Researcher: How does a small helical protein grip a surface where oily side chains lie among charged and polar ones? Covering the first means shutting out water that the others would rather keep. Our target is a two-component response regulator from Rhodovulum sp. PH10.

Target sequence: MARILVIDDDELVRTSLRVLLETEGHELVLVENGRAGLASAGATPFDLVICDVFMPEMDGFETIRALHRRHPSLPVLVMSGNRIERTGAPAPDFLRMAVDLGAVGSLRKPLQASEILAAVARCLAVRPGPAT

Starting minibinder: DRGARRLISALEFIRSMVSDIADDEELRDRLLRRLERLVADFFATGDERPAEREAFEILAEMREYWKRAREAA

Here is the predicted structure of the unmutated complex.
């Protein structure tokens, strides 16, 4: 159904996302860092990127920024820590920064299967035509 | 310590996936108990490797379950 790039340094998270999203017929490419993610996005087209913001070699926000500059129509869904969700209030700095850099939403860790499926479907439905 | 948080977070994600198994309650309950045991073993030993190995095995079982469900459709 869609081709999705997953950028996360945790193999268990990458594999879990593959198993889950394959149930919806999606094709996954899994990479472990932002550098590999940018290379992969430049080599083949994707419909969505799921990117962790907490990676050791390259800041996830730097990766989001580069993806948005190079592929302005490619939606990016970020994965973030879930402390903010426990309080019910968004973390204005993190969410605003991700959106300002081109992210279309965030997933809170620990991840929930139903929330990921809904978020992915939403991101694919809002894939823009306005790339200029 | 921070590694422990990452592992537990990934295991909670897997738990939510196992909880979505609707058509085989026995499999779902067995996998949930396996998850509970591997978390307890991790806290007792501090060793992430056996917990990660078990988690990948659980994922393989879930992938097989969903593969069969798709083929039956």
């Amino acid at each position: 159904m869609a081709r999705i790039l997953v950028i996360d340094d945790d193999e268990l998270v990458r594999t879990s996302l593959r198993v889950l999203l394959e149930t919806e017929g999606h094709e996954l490419v899994l990479v472990e860092n932002g550098r590999a993610g940018l290379a992969s996005a430049g080599a083949t087209p994707f419909d969505l990127v799921i990117c962790d913001v907490f990676m050791p070699e390259m800041d996830g926000f730097e990766t989001i920024r580069a993806l948005h500059r190079r592929h302005p129509s490619l939606p990016v869904l970020v994965m973030s820590g879930n402390r903010i969700e426990r309080t019910g209030a968004p973390a204005p700095d993190f969410l605003r920064m991700a959106v300002d850099l081109g992210a279309v939403g965030s997933l809170r860790k620990p991840l929930q299967a139903s929330e990921i499926l809904a978020a992915v479907a939403r991101c694919l439905a809002v894939r823009p035509g306005p790339a200029t | 310590d921070r590694g422990a948080r990452r592992l537990i977070s990934a295991l909670e994600f897997i738990r939510s996936m196992v909880s979505d198994i609707a058509d085989d309650e026995e499999l779902r309950d067995r996998l949930l108990r396996r998850l509970e045991r591997l978390v307890a073993d991790f806290f007792a030993t501090g060793d992430e490797r056996p917990a990660e190995r078990e988690a990948f095995e659980i994922l393989a079982e879930m992938r097989e379950y969903w593969k069969r469900a798709r083929e039956a459709a």

Modeller: The binder lays its first and third helices against a site formed by target helices and neighbouring loops. All the structures and binding changes here are computed, and no measurement has confirmed them.

Researcher: What happens with Met17→Ile and Leu59→Glu in the binder?

Modeller: Predicted affinity falls sharply, and the starting sequence remains the working design. The mutant has no reliable placement. Originally, Met17 in the first helix meets target Ser16, Val19 and Leu20, while Leu59 in the third covers target Thr15, Ser16 and Val19. Burying a carboxylate there could be costly, though this pair cannot separate the two effects.

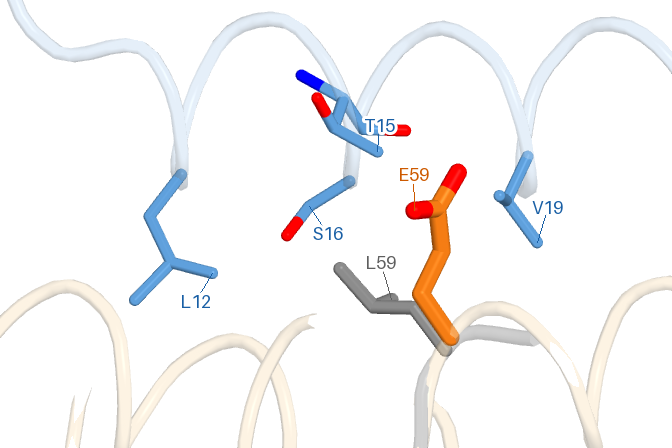
Leu59→Glu, overlaid on the earlier pose near target Thr15, Ser16 and Val19, with the old side chain gray, the new one orange and target residues blue. Only one of the repeated predictions is pictured each time, with dashes for its possible hydrogen bonds; the text follows the consensus of the predictions, so the two can differ.

Researcher: And Met17→Ile with Trp66→Phe?

Modeller: This mutant comes out ahead in the prediction and becomes the working design. Ile17 keeps target Ser16 and Leu20 but releases Val19. Phe66, in the third helix, covers target Val19 and Thr23 as tryptophan did, and binder Ile14 eases away from target Leu12. The contacts don't explain the gain, but Ile17 is evidently acceptable, which points to Glu59 as the earlier problem.

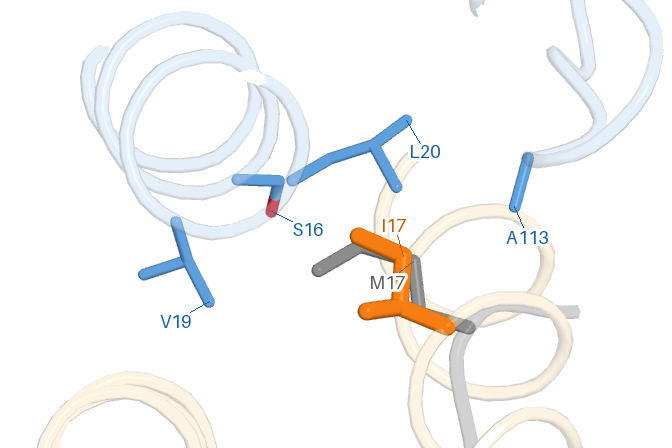
Met17→Ile beside target Ser16, Val19 and Leu20.

Researcher: What about Ser19→Ala, Asp20→Glu and Ile21→Val in the first helix?

Modeller: Predicted affinity rises, and all three join the working design. Asp20 only grazed target Ala113, whereas the longer Glu20 hydrogen-bonds to the backbone and side chain of target Ser114. Val21 now brushes target Leu20, Thr23 and Ala113. Ala19 makes no lasting contact, though alanine generally suits a helix. Any of these might contribute.

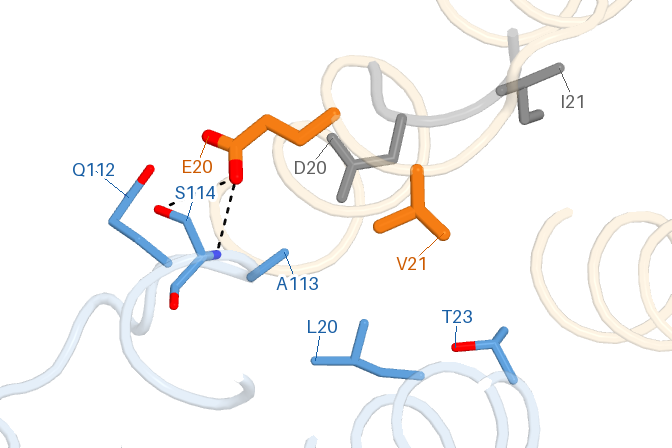
Asp20→Glu and Ile21→Val near target Leu20, Thr23, Ala113 and Ser114.

Researcher: How do Phe56→His and Lys67→Arg in the third helix compare?

Modeller: The prediction is essentially unchanged, so neither is kept. Phe56 rests against target Glu11, Leu12 and Thr15; histidine holds Glu11 and Leu12 but loses Thr15. Position 67 stays clear of the target. A smaller, more polar ring seems adequate beside this partly polar patch.

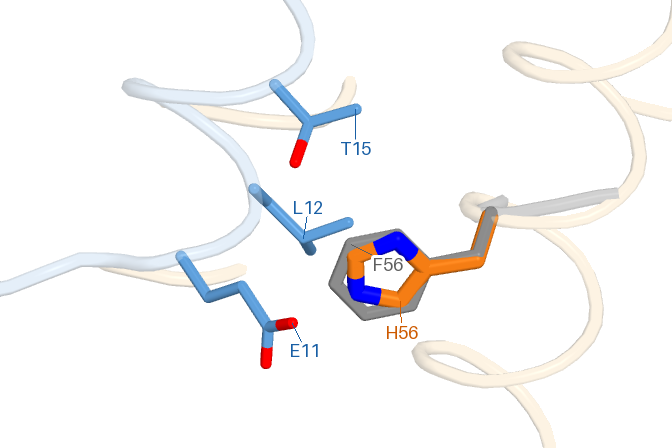
Phe56→His with target Glu11, Leu12 and Thr15.

Researcher: Suppose Phe56→His comes with Glu26→Arg?

Modeller: It comes out about level, and the working design stands. His56 again keeps target Glu11 and Leu12 without Thr15. Position 26, in the binder's second helix, has no steady partner on the target with either charge.

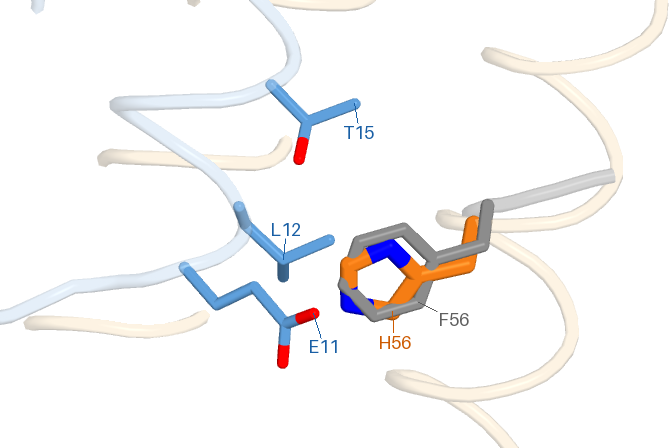
Phe56→His alongside target Glu11, Leu12 and Thr15.

Researcher: And Glu26→Arg, Ala40→Ser and Asp41→Gln together?

Modeller: The calculation shows no real preference, and none is adopted. All three lie in the second helix, off the interface before and after. Binder Met62 picks up a contact with target Val19, with no evident benefit.

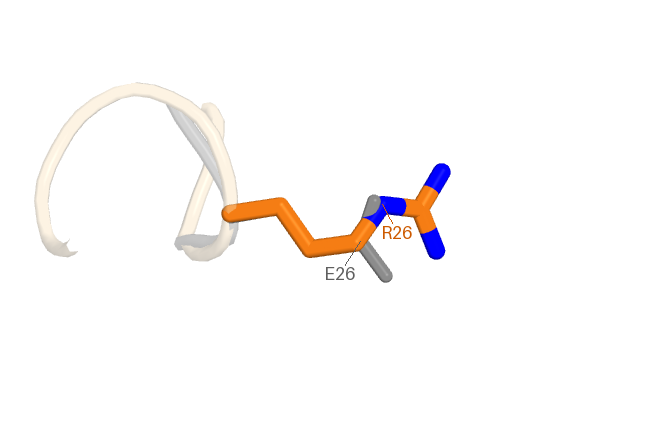
Glu26→Arg, with no target residue near enough to draw.

Researcher: What do Glu12→Asp and Phe13→Asn do in the first helix?

Modeller: They are strongly disfavored by the calculation and are dropped. Asp12 preserves glutamate's contact with target Pro110 and its hydrogen bond to Gln112. Phe13, however, nestles among target Ser16, Leu17, Leu20, Leu111, Gln112 and Ile116. Asparagine hydrogen-bonds to target Ser16 and the Leu111 backbone, yet abandons most of that pocket. I infer that these bonds cannot repay the lost hydrophobic burial.

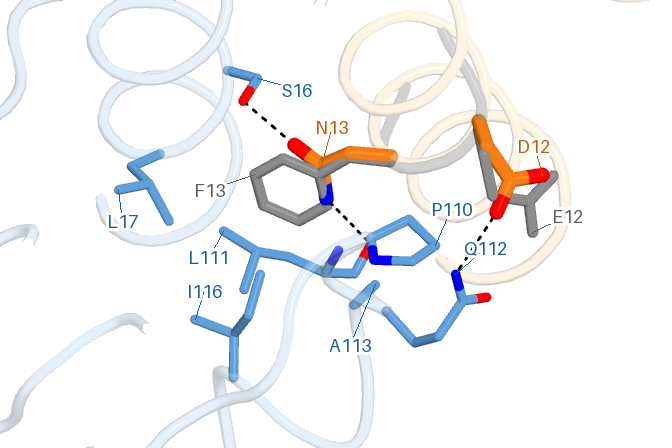
Phe13→Asn and Glu12→Asp among target Ser16, Leu17, Pro110, Leu111, Gln112 and Ile116.

Researcher: Take Arg6→Thr, Arg15→Leu and Val21→Thr in the same helix.

Modeller: Predicted affinity is lower, so we keep the working design. Arg6 forms salt bridges with target loop residues Asp9 and Asp10, while the short, neutral threonine merely skims Asp10. Positions 15 and 21 shed faint contacts. Binder Glu12 also loses its bond to target Gln112, although binder Ile14 regains target Leu12. The missing charge pairing is a plausible cause, but it isn't isolated.

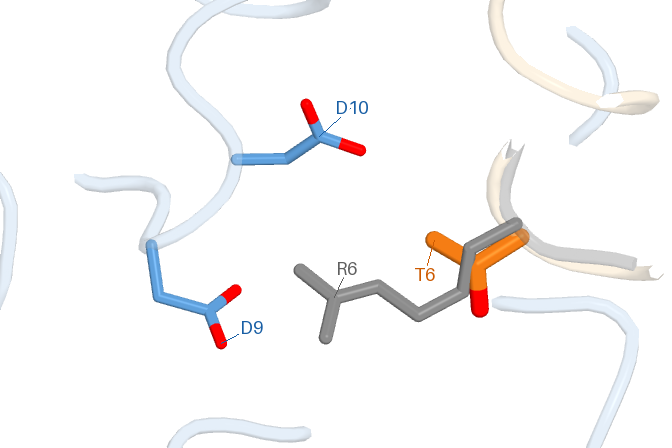
Arg6→Thr near target Asp9 and Asp10.

Researcher: What of Phe13→Asn, Ser16→Thr and Arg63→Met?

Modeller: That mutant falls far behind in the prediction and is set aside. Its position on the target is too uncertain to read new contacts. Besides the ring at 13, it removes the third helix's salt bridge from Arg63 to target Glu22. It also alters binder Ser16, which hydrogen-bonds to the backbone of target Ala113. Asn13 is a recurring suspect, but all three may matter.

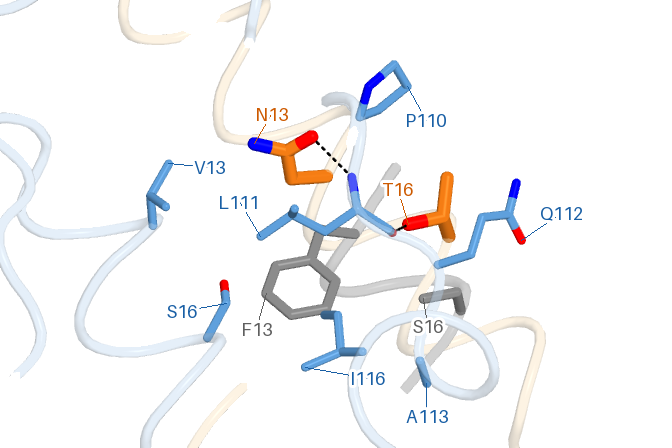
Phe13→Asn and Ser16→Thr near target Ser16, Leu111, Gln112, Ala113 and Ile116.

Researcher: How about Ser9→Glu, Phe13→Met and Glu20→Gly?

Modeller: Predicted affinity holds about steady, and the working design stays. Glu9 lies against target Pro110 as serine did. Met13 gives up target Leu20 and Gln112 but still reaches Ser16, Leu17, Leu111 and Ile116, suggesting that a flexible hydrophobic chain can stand in for the ring. Gly20 forfeits the bonds to target Ser114, so those appear dispensable, at least in this combination.

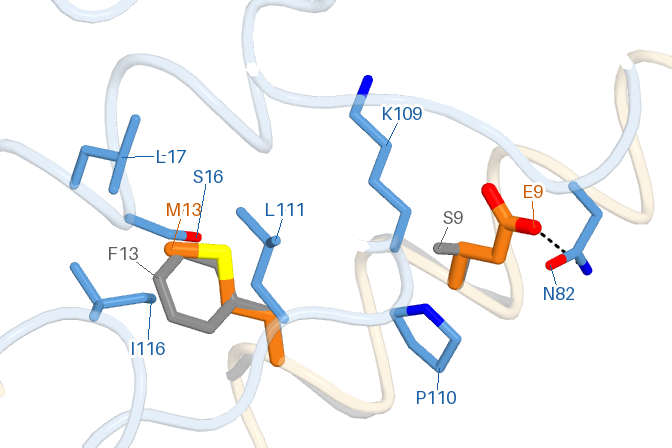
Phe13→Met and Ser9→Glu with target Leu17, Pro110, Leu111 and Ile116.

Researcher: And Arg6→Leu, Glu20→His and Arg63→Leu?

Modeller: The mutant is far inferior by the score and is not retained. Leu6 loses the salt bridges to target Asp9 and Asp10. Leu63 keeps target Val19 but loses the pairing with Glu22, and escaping the like charge of target Arg18 brings no rescue. His20 trades the bonds to target Ser114 for contact with Ala113 and Leu117. Since Gly20 was tolerated, the lost arginines are the likelier cause.

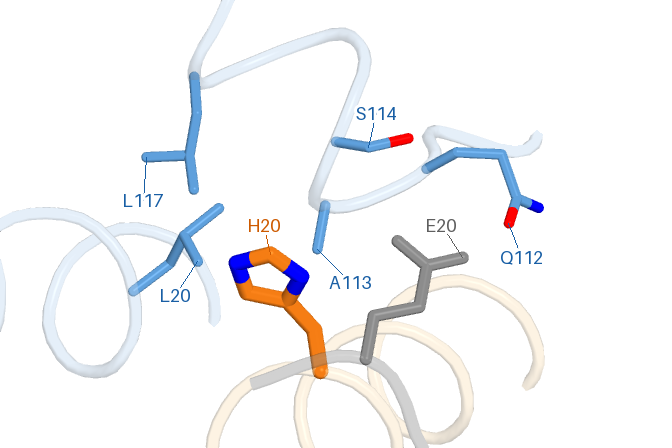
Glu20→His beside target Ala113, Ser114 and Leu117.

Researcher: What follows from Arg5→Phe, Ile17→Arg and Phe66→Arg?

Modeller: A large drop in predicted affinity, and none carries forward. No dependable complex emerges. Arg5, in the first helix, had only a glancing contact with target Arg83. Ile17 covered target Ser16 and Leu20, and Phe66 covered Val19 and Thr23. Bulky charged groups probably suit that largely nonpolar stretch poorly.

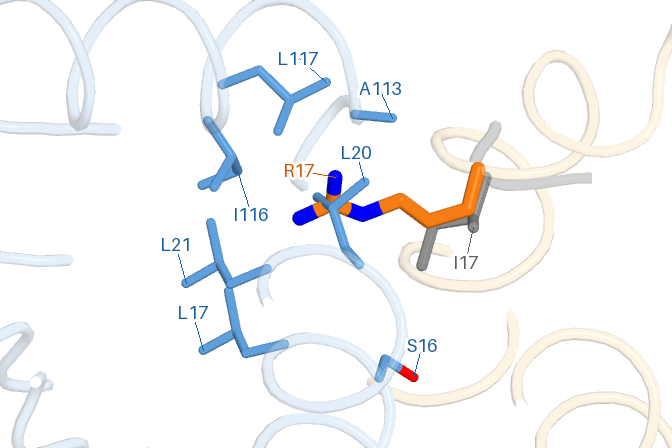
Ile17→Arg, overlaid on the earlier pose near target Ser16, Leu17 and Leu20.

Researcher: Consider Glu12→Asn, Ile14→Ala and Glu52→Ser.

Modeller: The calculation heavily disfavors them, leaving the working design as it is. Asn12 loses target Pro110 and Gln112. Ala14 and third-helix Ser52 give up light contacts with target Leu12. Binder Ser9 also leaves Pro110, and Glu20 loses its bond to the target's Ser114 backbone while still touching that residue. These scattered losses suggest a loosened first helix, without singling out one mutation.

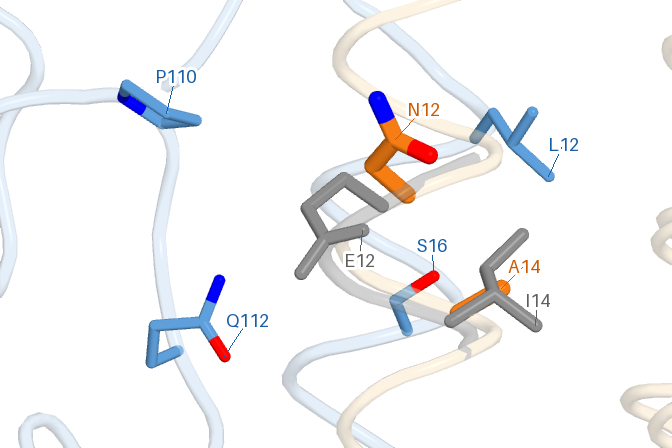
Glu12→Asn and Ile14→Ala near target Leu12, Ser16, Pro110 and Gln112.

Researcher: What about Ile14→Val with Phe56→His?

Modeller: There is no appreciable change in the prediction, and neither is taken up. Val14 sits more firmly against target Leu12 than isoleucine did, and His56 here retains target Glu11, Leu12 and Thr15. Both smaller side chains seem sufficient to keep Leu12 covered.

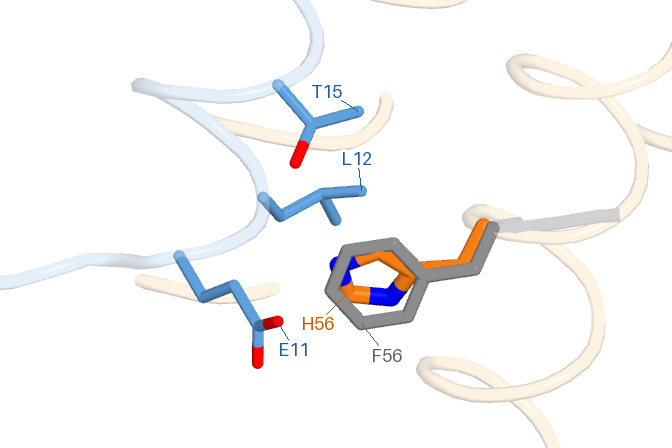
Phe56→His next to target Glu11, Leu12 and Thr15.

Researcher: And Arg5→Gln with Phe13→Glu?

Modeller: Predicted affinity falls, so both are discarded. Gln5 loses the faint contact with target Arg83. Glu13 hydrogen-bonds to target Ser16 and still touches Leu111 and Ile116, but leaves Leu17, Leu20 and Gln112. As with asparagine, a polar group probably serves this oily pocket badly.

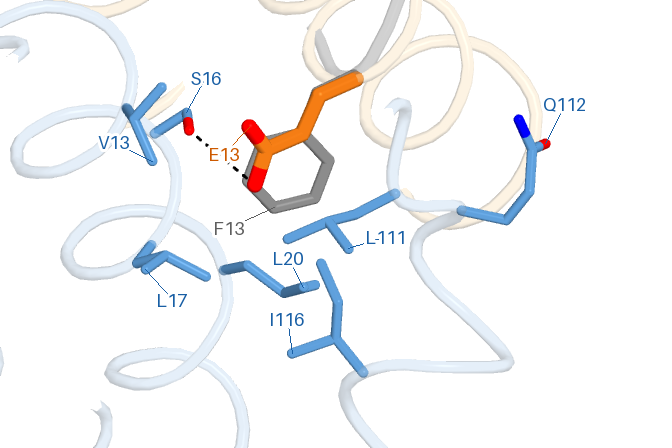
Phe13→Glu among target Ser16, Leu17, Leu20, Leu111 and Ile116.

Researcher: How do Arg5→Asp and Glu20→Arg fare?

Modeller: They are about even by the score, and the working design is unchanged. Asp5 makes no steady contact. Arg20 swaps the bonds to target Ser114 for contact with Ala113 and Leu117, and binder Glu12 loses its bond to target Gln112. Both mutated positions tolerate charge reversal here, which strengthens the case against Glu13 in the previous mutant.

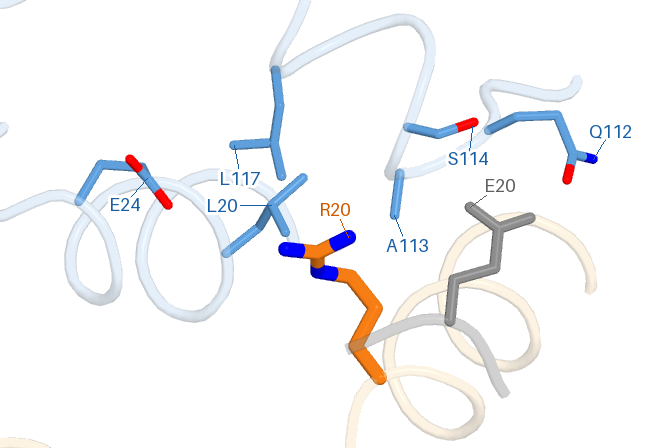
Glu20→Arg near target Ala113, Ser114 and Leu117.

Researcher: What happens with Glu12→Ala and Ser16→Tyr?

Modeller: The pair comes out behind in the prediction and is not kept. Ala12 still touches target Pro110 but cannot hydrogen-bond to Gln112. Tyr16 contacts target Gln112 but loses serine's bond to the Ala113 backbone. Binder Ser9 and Phe13 also slip from target Pro110 and Gln112, respectively. The bond from Glu12 has gone before without a net penalty, so tyrosine's bulk or the lost backbone bond may matter more.

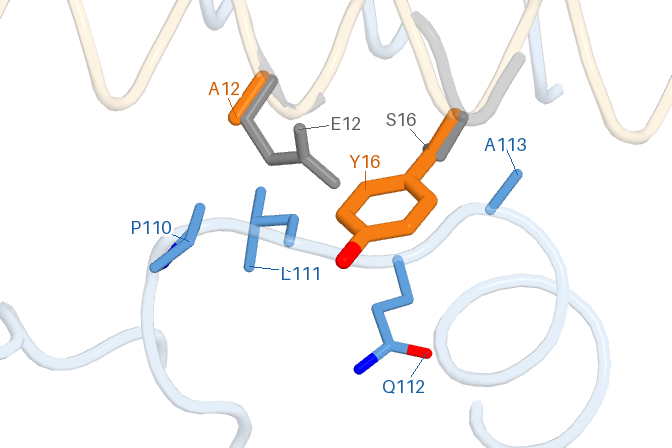
Ser16→Tyr and Glu12→Ala beside target Pro110, Gln112 and Ala113.

Researcher: Which design is best overall?

Modeller: The one carrying Met17→Ile, Ser19→Ala, Asp20→Glu, Ile21→Val and Trp66→Phe. Its predicted affinity is higher than the starting design's, and its interface is modelled with confidence.

Final sequence: DRGARRLISALEFIRSIVAEVADDEELRDRLLRRLERLVADFFATGDERPAEREAFEILAEMREYFKRAREAA

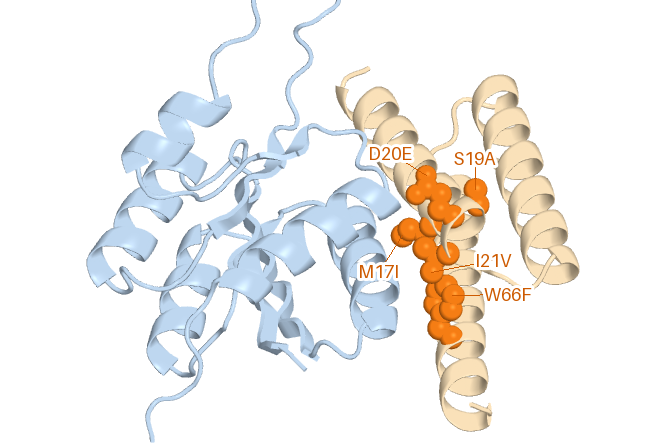
The whole final complex, with the target pale blue, the binder pale orange and side chains that differ from the start as orange spheres.

Researcher: What does this target want from a binder?

Modeller: The predictions favor a hydrophobic centre with matched polar groups around it. Binder position 13 needs a sizeable nonpolar side chain, phenylalanine or perhaps methionine, against target Leu17, Leu111 and Ile116. Binder Ile17, Leu59 and Phe66 cover the target helix around Val19 and Leu20, while position 56 accepts phenylalanine or histidine over target Leu12.

At the edges, they favor binder Arg6 facing target Asp9 and Asp10, and binder Arg63 facing target Glu22. Glutamate at 12 and a small serine at 16 suit the target's Pro110 to Ala113 stretch. Binder positions 5 and 20, and those sampled in the second helix, look permissive.

Because the mutations came in groups, these assignments are inferences. They argue against polar residues at 13, charges at 17, 59 or 66, bulk at 16, and removing the arginines that pair with the target's acids.